# Reading a minibinder's interface with a conserved Sulfolobaceae protein

A tryptophan stands out on the helical binding site of this target, a conserved protein from Sulfolobaceae, amid tyrosine, leucine, proline and several charged side chains. The binder is a 68-residue minibinder. Every structure and effect on binding described here comes from computation, not experiment.

Target sequence: MSLIDIMWKLVNYSIPLANDDFETYLTKDGTITEEGLNLWKDAIKAIREAYSKIDKGDKQSSFKLLSQALEKLNSIKSNKPLPPDAKVRFEEVKNNVSKAIELLKS

Starting binder: DAAAVLARHRRYFEEQGRRIREESDPEAARRIKRETLQAHIVRHRQLRRQFPDDPEAIAAFDELQKFI

Structure prediction before any mutation:
Amino acid sequence: MSLIDIMWKLVNYSIPLANDDFETYLTKDGTITEEGLNLWKDAIKAIREAYSKIDKGDKQSSFKLLSQALEKLNSIKSNKPLPPDAKVRFEEVKNNVSKAIELLKS
Amino acid sequence: DAAAVLARHRRYFEEQGRRIREESDPEAARRIKRETLQAHIVRHRQLRRQFPDDPEAIAAFDELQKFI
Repeated sequence: MSLIDIMWKLVNYSIPLANDDFETYLTKDGTITEEGLNLWKDAIKAIREAYSKIDKGDKQSSFKLLSQALEKLNSIKSNKPLPPDAKVRFEEVKNNVSKAIELLKS
Repeated sequence: DAAAVLARHRRYFEEQGRRIREESDPEAARRIKRETLQAHIVRHRQLRRQFPDDPEAIAAFDELQKFI
């Protein structure tokens, strides 16, 4: 899967599905704190900006943005275990960011 | 029930994976992939409404993206 294909999937598929979790029930029931939601929002903003940079050929900026996004995603803490489905969606976002970072190194 | 719905969707995503592998035009293959992922979003949201108390069934549906 190419870099542009991974980034398209991230922005148009992986993030929208996981964002439904963060914007709805994960924060309402206290599983994710307001700090965790802010980390999520900052991370997805950085990923979307990285997609724009990749489209323009700016690999250095996109690498920095994706690296910062992954650090934010890894810093999100939960007060309870994530529900099985939310966990799959959240891990898929992190996995695709990691794959994009690896492709940018090569 | 959730199992029957999942089985139908699994067959759909397996068939779409086959279409992508068999497509000789890279741009056409990319279109099929993107259409399939977009269909997955619509069906995912429908399944969440239909089976709101079955997060394990929804997780199994989310895993189907791995065929794409």

Each round mutates the working design, the best variant so far. Mutated positions always belong to the binder, and the residues they touch belong to the target.

## Round 1: R to A at position 34, P to V at position 55

Problem: R34, in helix 2, rests against W8, and P55, in helix 3, against P84. Suppose both mutations are introduced. What happens to binding?

Solution: It is predicted to weaken greatly, and no reliable pose emerges. Alanine may be too short to cover the tryptophan, though either mutation could be responsible.

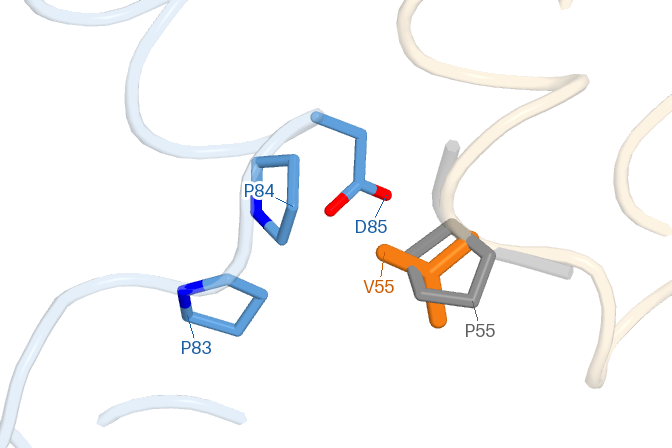
P to V at position 55 near target P83, P84 and D85, with the old side chain gray, the new one orange and target residues blue. In every panel, a dashed line is a polar contact in that particular model; the text goes by what most predictions agree on, which may be fewer bonds.

## Round 2: A to T at position 59, Q to W at position 65

Problem: In helix 3, A59 touches P84 and D85, and Q65 touches Y13. Can I order this variant without worrying about losing binding?

Solution: No, predicted binding drops sharply, and the binder's placement becomes uncertain. Both replacements are larger and may crowd the interface.

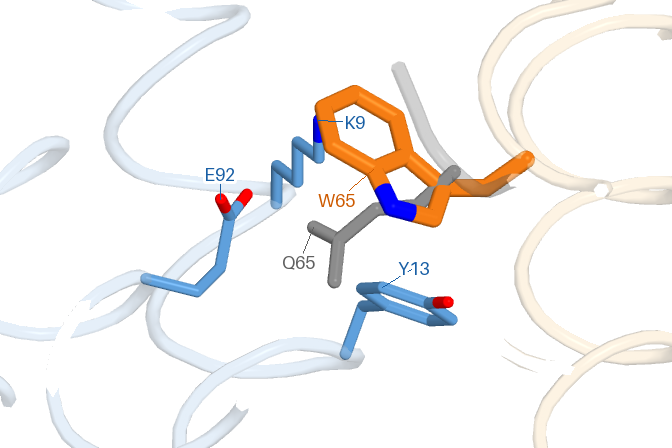
Q to W at position 65, with target K9, Y13 and E92.

## Round 3: R to V at position 30, R to A at position 45

Problem: These helix 2 arginines form salt bridges, R30 with D5 and R45 with D20. Is binding preserved in the variant?

Solution: No, computed binding is much reduced, with no dependable pose. Removing positive partners for two aspartates is a plausible cause.

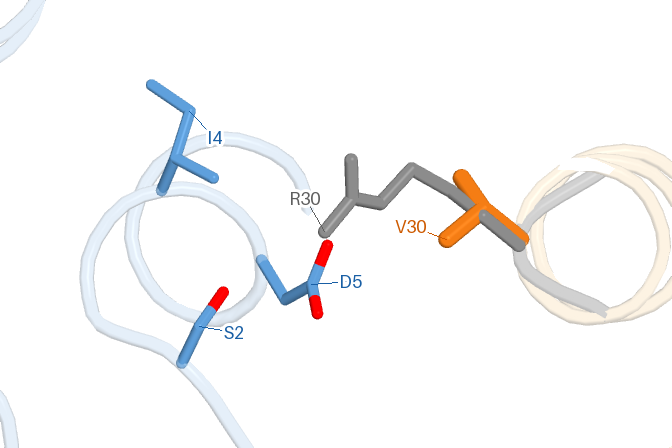
R to V at position 30, overlaid on the earlier pose, with target S2, I4 and D5.

## Round 4: H to V at position 44, P to N at position 55

Problem: H44, in helix 2, lies against L17 and R89 and hydrogen-bonds to the latter. P55 touches P84. What's the likely effect?

Solution: A large predicted loss. Valine cannot make that hydrogen bond, but without a trustworthy structure or separate tests, the cause stays open.

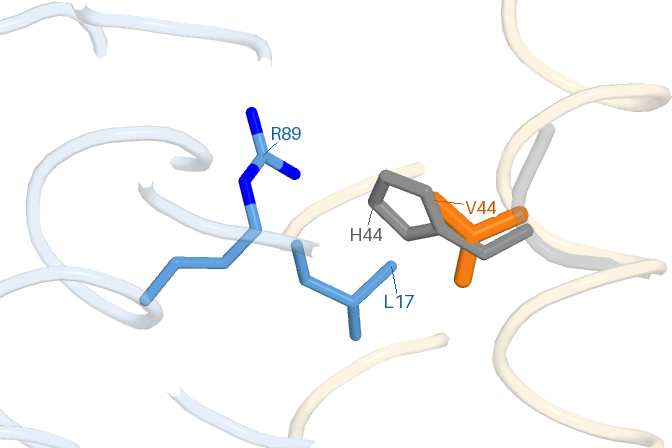
H to V at position 44, overlaid on the earlier pose, with target L17 and R89.

## Round 5: R to I at position 30, A to T at position 59

Problem: R30 pairs with D5, while A59 sits against P84 and D85. Gain, loss or no change?

Solution: A heavy predicted loss, with the pose unresolved. Isoleucine cannot replace the charge, and branched threonine may suit the helix poorly.

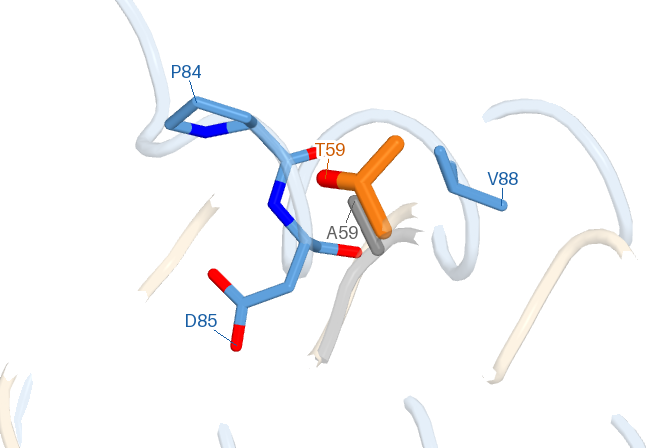
A to T at position 59, overlaid on the earlier pose, with target P84, D85 and V88.

## Round 6: R to F at position 34, K to H at position 66

Problem: R34 leans on W8, while K66, in helix 3, has no consistent partner. Do these mutations push affinity up or down?

Solution: Far down, in the prediction, and no clear pose results. An aromatic ring beside W8 may be no substitute for arginine's reach and charge, though position 66 could also contribute.

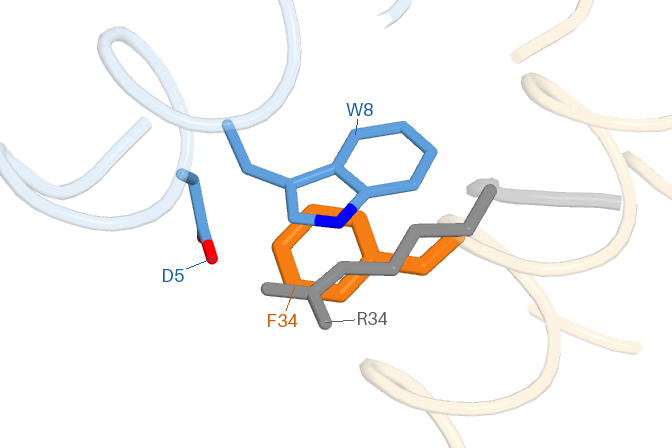
R to F at position 34, with target D5 and W8.

## Round 7: H to V at position 44, D to L at position 62

Problem: H44 touches L17 and hydrogen-bonds to R89. D62, in helix 3, forms a salt bridge with R89. Suppose both are replaced. What happens to binding?

Solution: It is predicted to improve, and this becomes the working design. V44 keeps the L17 contact, and L62 meets L17 and R89. Binder I41 gains target P16, while binder I58 loses its packing against D85. Since V44 also appears in round 4's loss, leucine's nonpolar packing is the likelier benefit, although no variant isolates it.

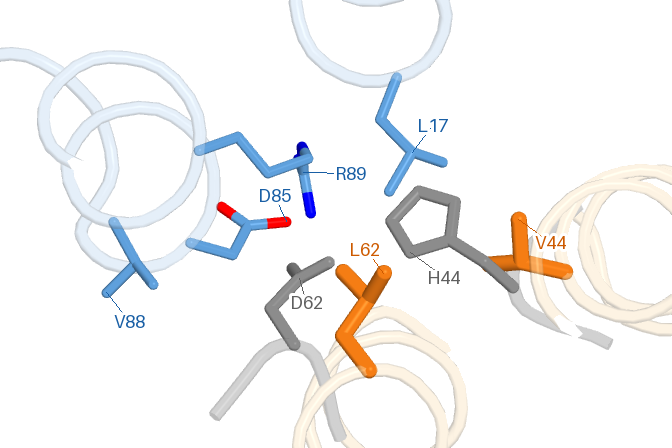
D to L at position 62 and H to V at position 44, with target L17, D85, V88 and R89.

## Round 8: L to K at position 37, I to N at position 41

Problem: In helix 2, L37 contacts W8, K9 and Y13, and I41 contacts Y13, P16 and L17. Can I order this pair without risking binding?

Solution: No, binding is expected to fall steeply, and no credible pose remains. Polar side chains probably suit this greasy patch poorly, and lysine may repel K9.

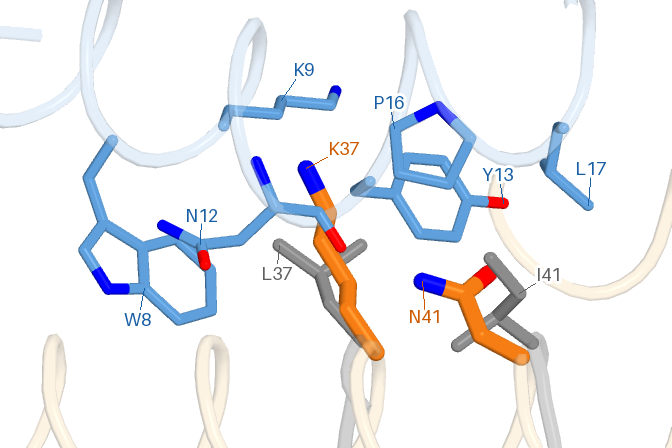
I to N at position 41 and L to K at position 37, overlaid on the earlier pose, with target W8, K9, N12, Y13, P16 and L17.

## Round 9: R to N at position 45, L to W at position 62

Problem: R45 pairs with D20, and L62 nestles against L17 and R89. Is binding preserved?

Solution: No, modelled binding is greatly reduced, and the arrangement is uncertain. Asparagine gives up the salt bridge, and tryptophan may be too bulky.

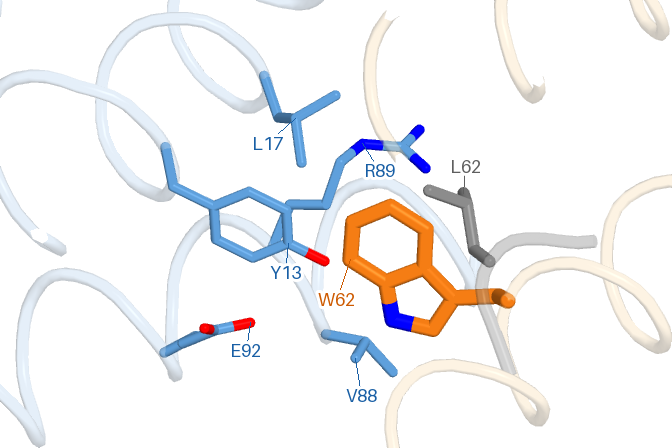
L to W at position 62, with target Y13, L17, V88, R89 and E92.

## Round 10: R to L at position 34, L to V at position 62

Problem: R34 now bridges to D5 as well as covering W8. L62 touches L17 and R89. What's the likely effect?

Solution: A large computed loss, without a settled pose. Leucine cannot pair with D5, and valine may fall short of the surface that L62 reaches.

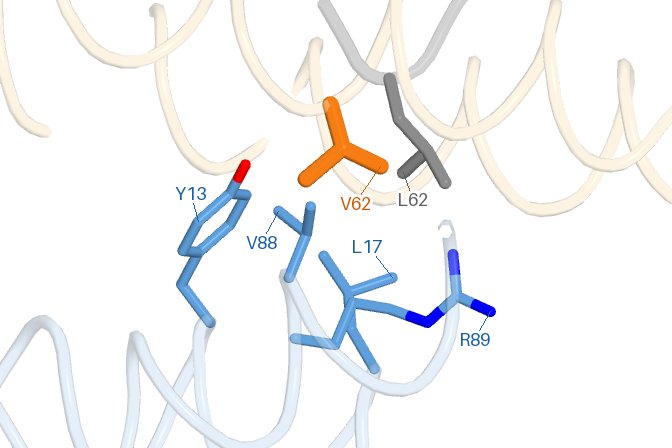
L to V at position 62, with target Y13, L17, V88 and R89.

## Round 11: I to V at position 41, V to H at position 44

Problem: I41 sits on Y13, P16 and L17, and V44 on L17. Gain, loss or no change?

Solution: A large predicted gain, and both mutations carry forward. V41 keeps all three partners, and the restored H44 touches L17 and R89. Binder H40 gains L17, R48 gains Y25 but loses its D20 salt bridge, and L62 shifts from L17 to V88. The smaller valine may let the helices settle differently, but the two mutations cannot be separated.

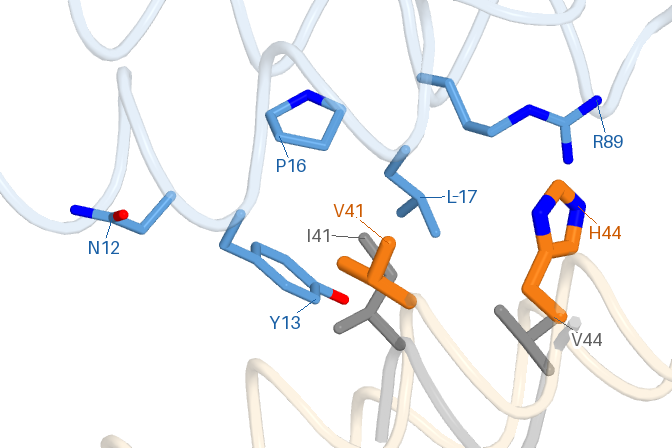
I to V at position 41 and V to H at position 44, with target N12, Y13, P16, L17 and R89.

## Round 12: S to P at position 24, Q to D at position 65

Problem: S24, in a loop, makes no lasting contact. Q65 hydrogen-bonds to Y13 and E92. In your opinion, does affinity go up or down?

Solution: Predicted affinity goes far down. P24 has no partner either, and D65 keeps the Y13 bond but puts negative charge beside E92, suggesting repulsion. Binder H40 loses L17 and V41 loses P16, although H44 and P55 gain contacts.

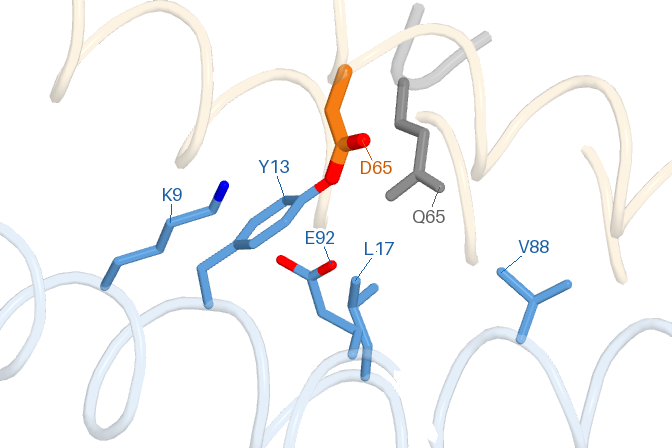
Q to D at position 65, with target K9, Y13, L17, V88 and E92.

## Round 13: H to Y at position 40, R to K at position 48

Problem: In helix 2, H40 hydrogen-bonds to Y13 and touches L17. R48 pairs with D21 and lies on Y25, near the like-charged R89. Suppose both change. What happens to binding?

Solution: It is expected to weaken greatly. Y40 keeps the packing without the hydrogen bond, and K48 only grazes D20 and D21. Binder V41 also loses P16, and Q65 its bond to E92. Similar side chains apparently miss the geometry these polar contacts need.

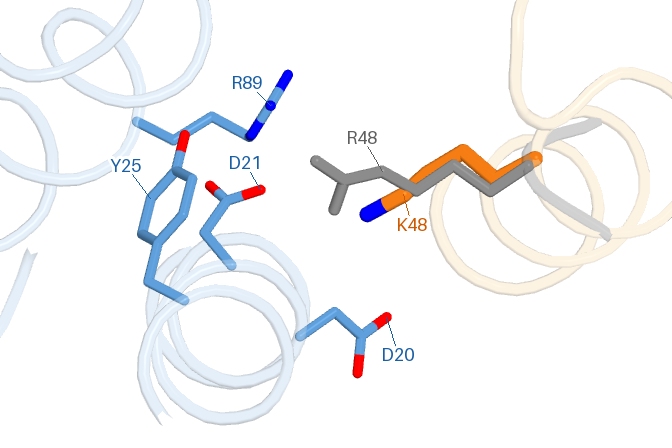
R to K at position 48, with target D20, D21, Y25 and R89.

## Round 14: L to V at position 37, R to P at position 45

Problem: L37 rests on K9 and Y13, and R45 bridges to D20. Can I order this variant without worry?

Solution: No, predicted binding plunges, leaving no reliable pose. Proline removes the charge and probably disrupts helix 2, while valine has less reach than leucine.

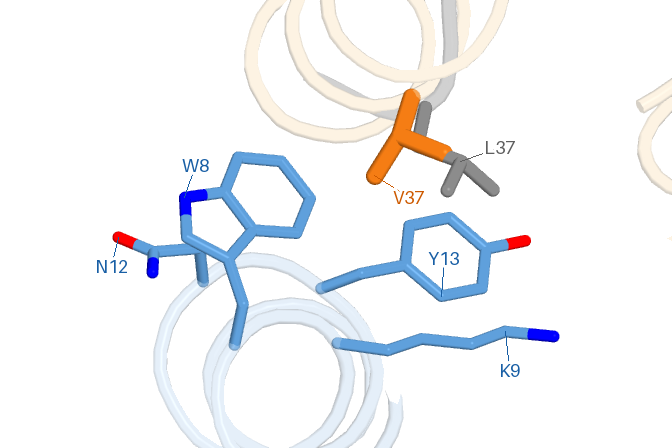
L to V at position 37, overlaid on the earlier pose, with target W8, K9, N12 and Y13.

## Round 15: R to Y at position 34, I to Q at position 58

Problem: R34 engages D5 and W8, while I58, in helix 3, just brushes D85 and R89. Is binding preserved?

Solution: No, it is predicted to be much reduced. Y34 covers W8 and hydrogen-bonds to D5, and Q58 skims D85. Binder Q65 gains packing on Y13, but H40, V41 and R48 lose L17, P16 and Y25, respectively. A neutral hydrogen bond may be a poor replacement for the salt bridge.

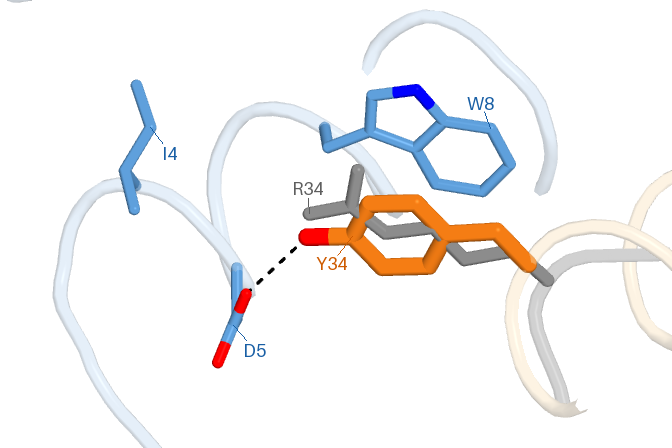
R to Y at position 34, with target I4, D5 and W8.

## Round 16: Q to L at position 38, A to Q at position 59

Problem: Q38, in helix 2, touches W8, and A59 now scarcely reaches D85. What's the likely effect?

Solution: A large predicted loss. Both replacements keep those contacts, so local packing does not explain it. Elsewhere, binder R45 adds packing on D20, while H40, V41 and H44 lose L17, P16 and R89, respectively, perhaps reflecting a shifted helix.

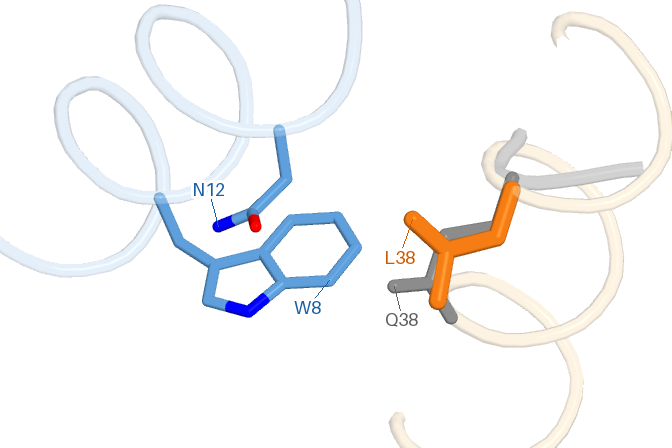
Q to L at position 38, with target W8 and N12.

## What the target wants from a binder

The best design comes from round 11 and is predicted to bind far better than the start, with a confidently modelled interface. Its net mutations are I to V at position 41 and D to L at position 62.

Final binder: DAAAVLARHRRYFEEQGRRIREESDPEAARRIKRETLQAHVVRHRQLRRQFPDDPEAIAAFLELQKFI

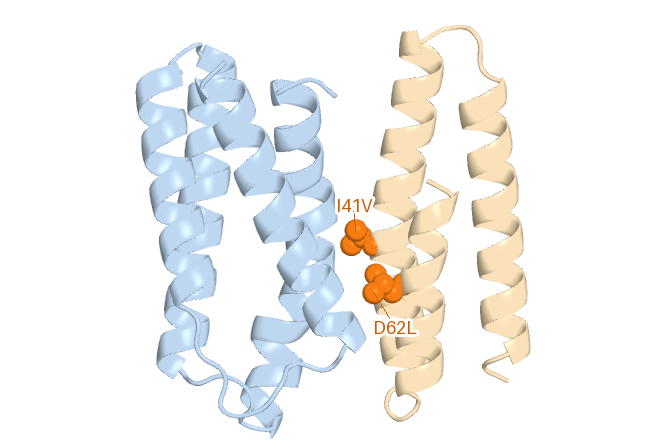
The final complex, with the target pale blue, the binder pale orange and the side chains that differ from the start as orange spheres.

The predictions favor a compact, largely nonpolar center, with binder L37, H40, V41 and H44 together covering target Y13, P16 and L17. Arginines flank it: binder R30 and R34 pair with target D5, R45 with D20, and R48 with D21. Binder R34 and Q38 cover target W8. On helix 3, the favored residues are a medium-sized leucine at position 62, against target D85 and V88, and a neutral glutamine at position 65, bonding to target Y13 and E92.

Because the mutations come in pairs, these individual preferences are inferences. The predictions disfavor replacing the arginines, making positions 37 and 41 polar, enlarging position 59, placing tryptophan at 62 or 65, setting an acid beside target E92, and putting proline inside helix 2.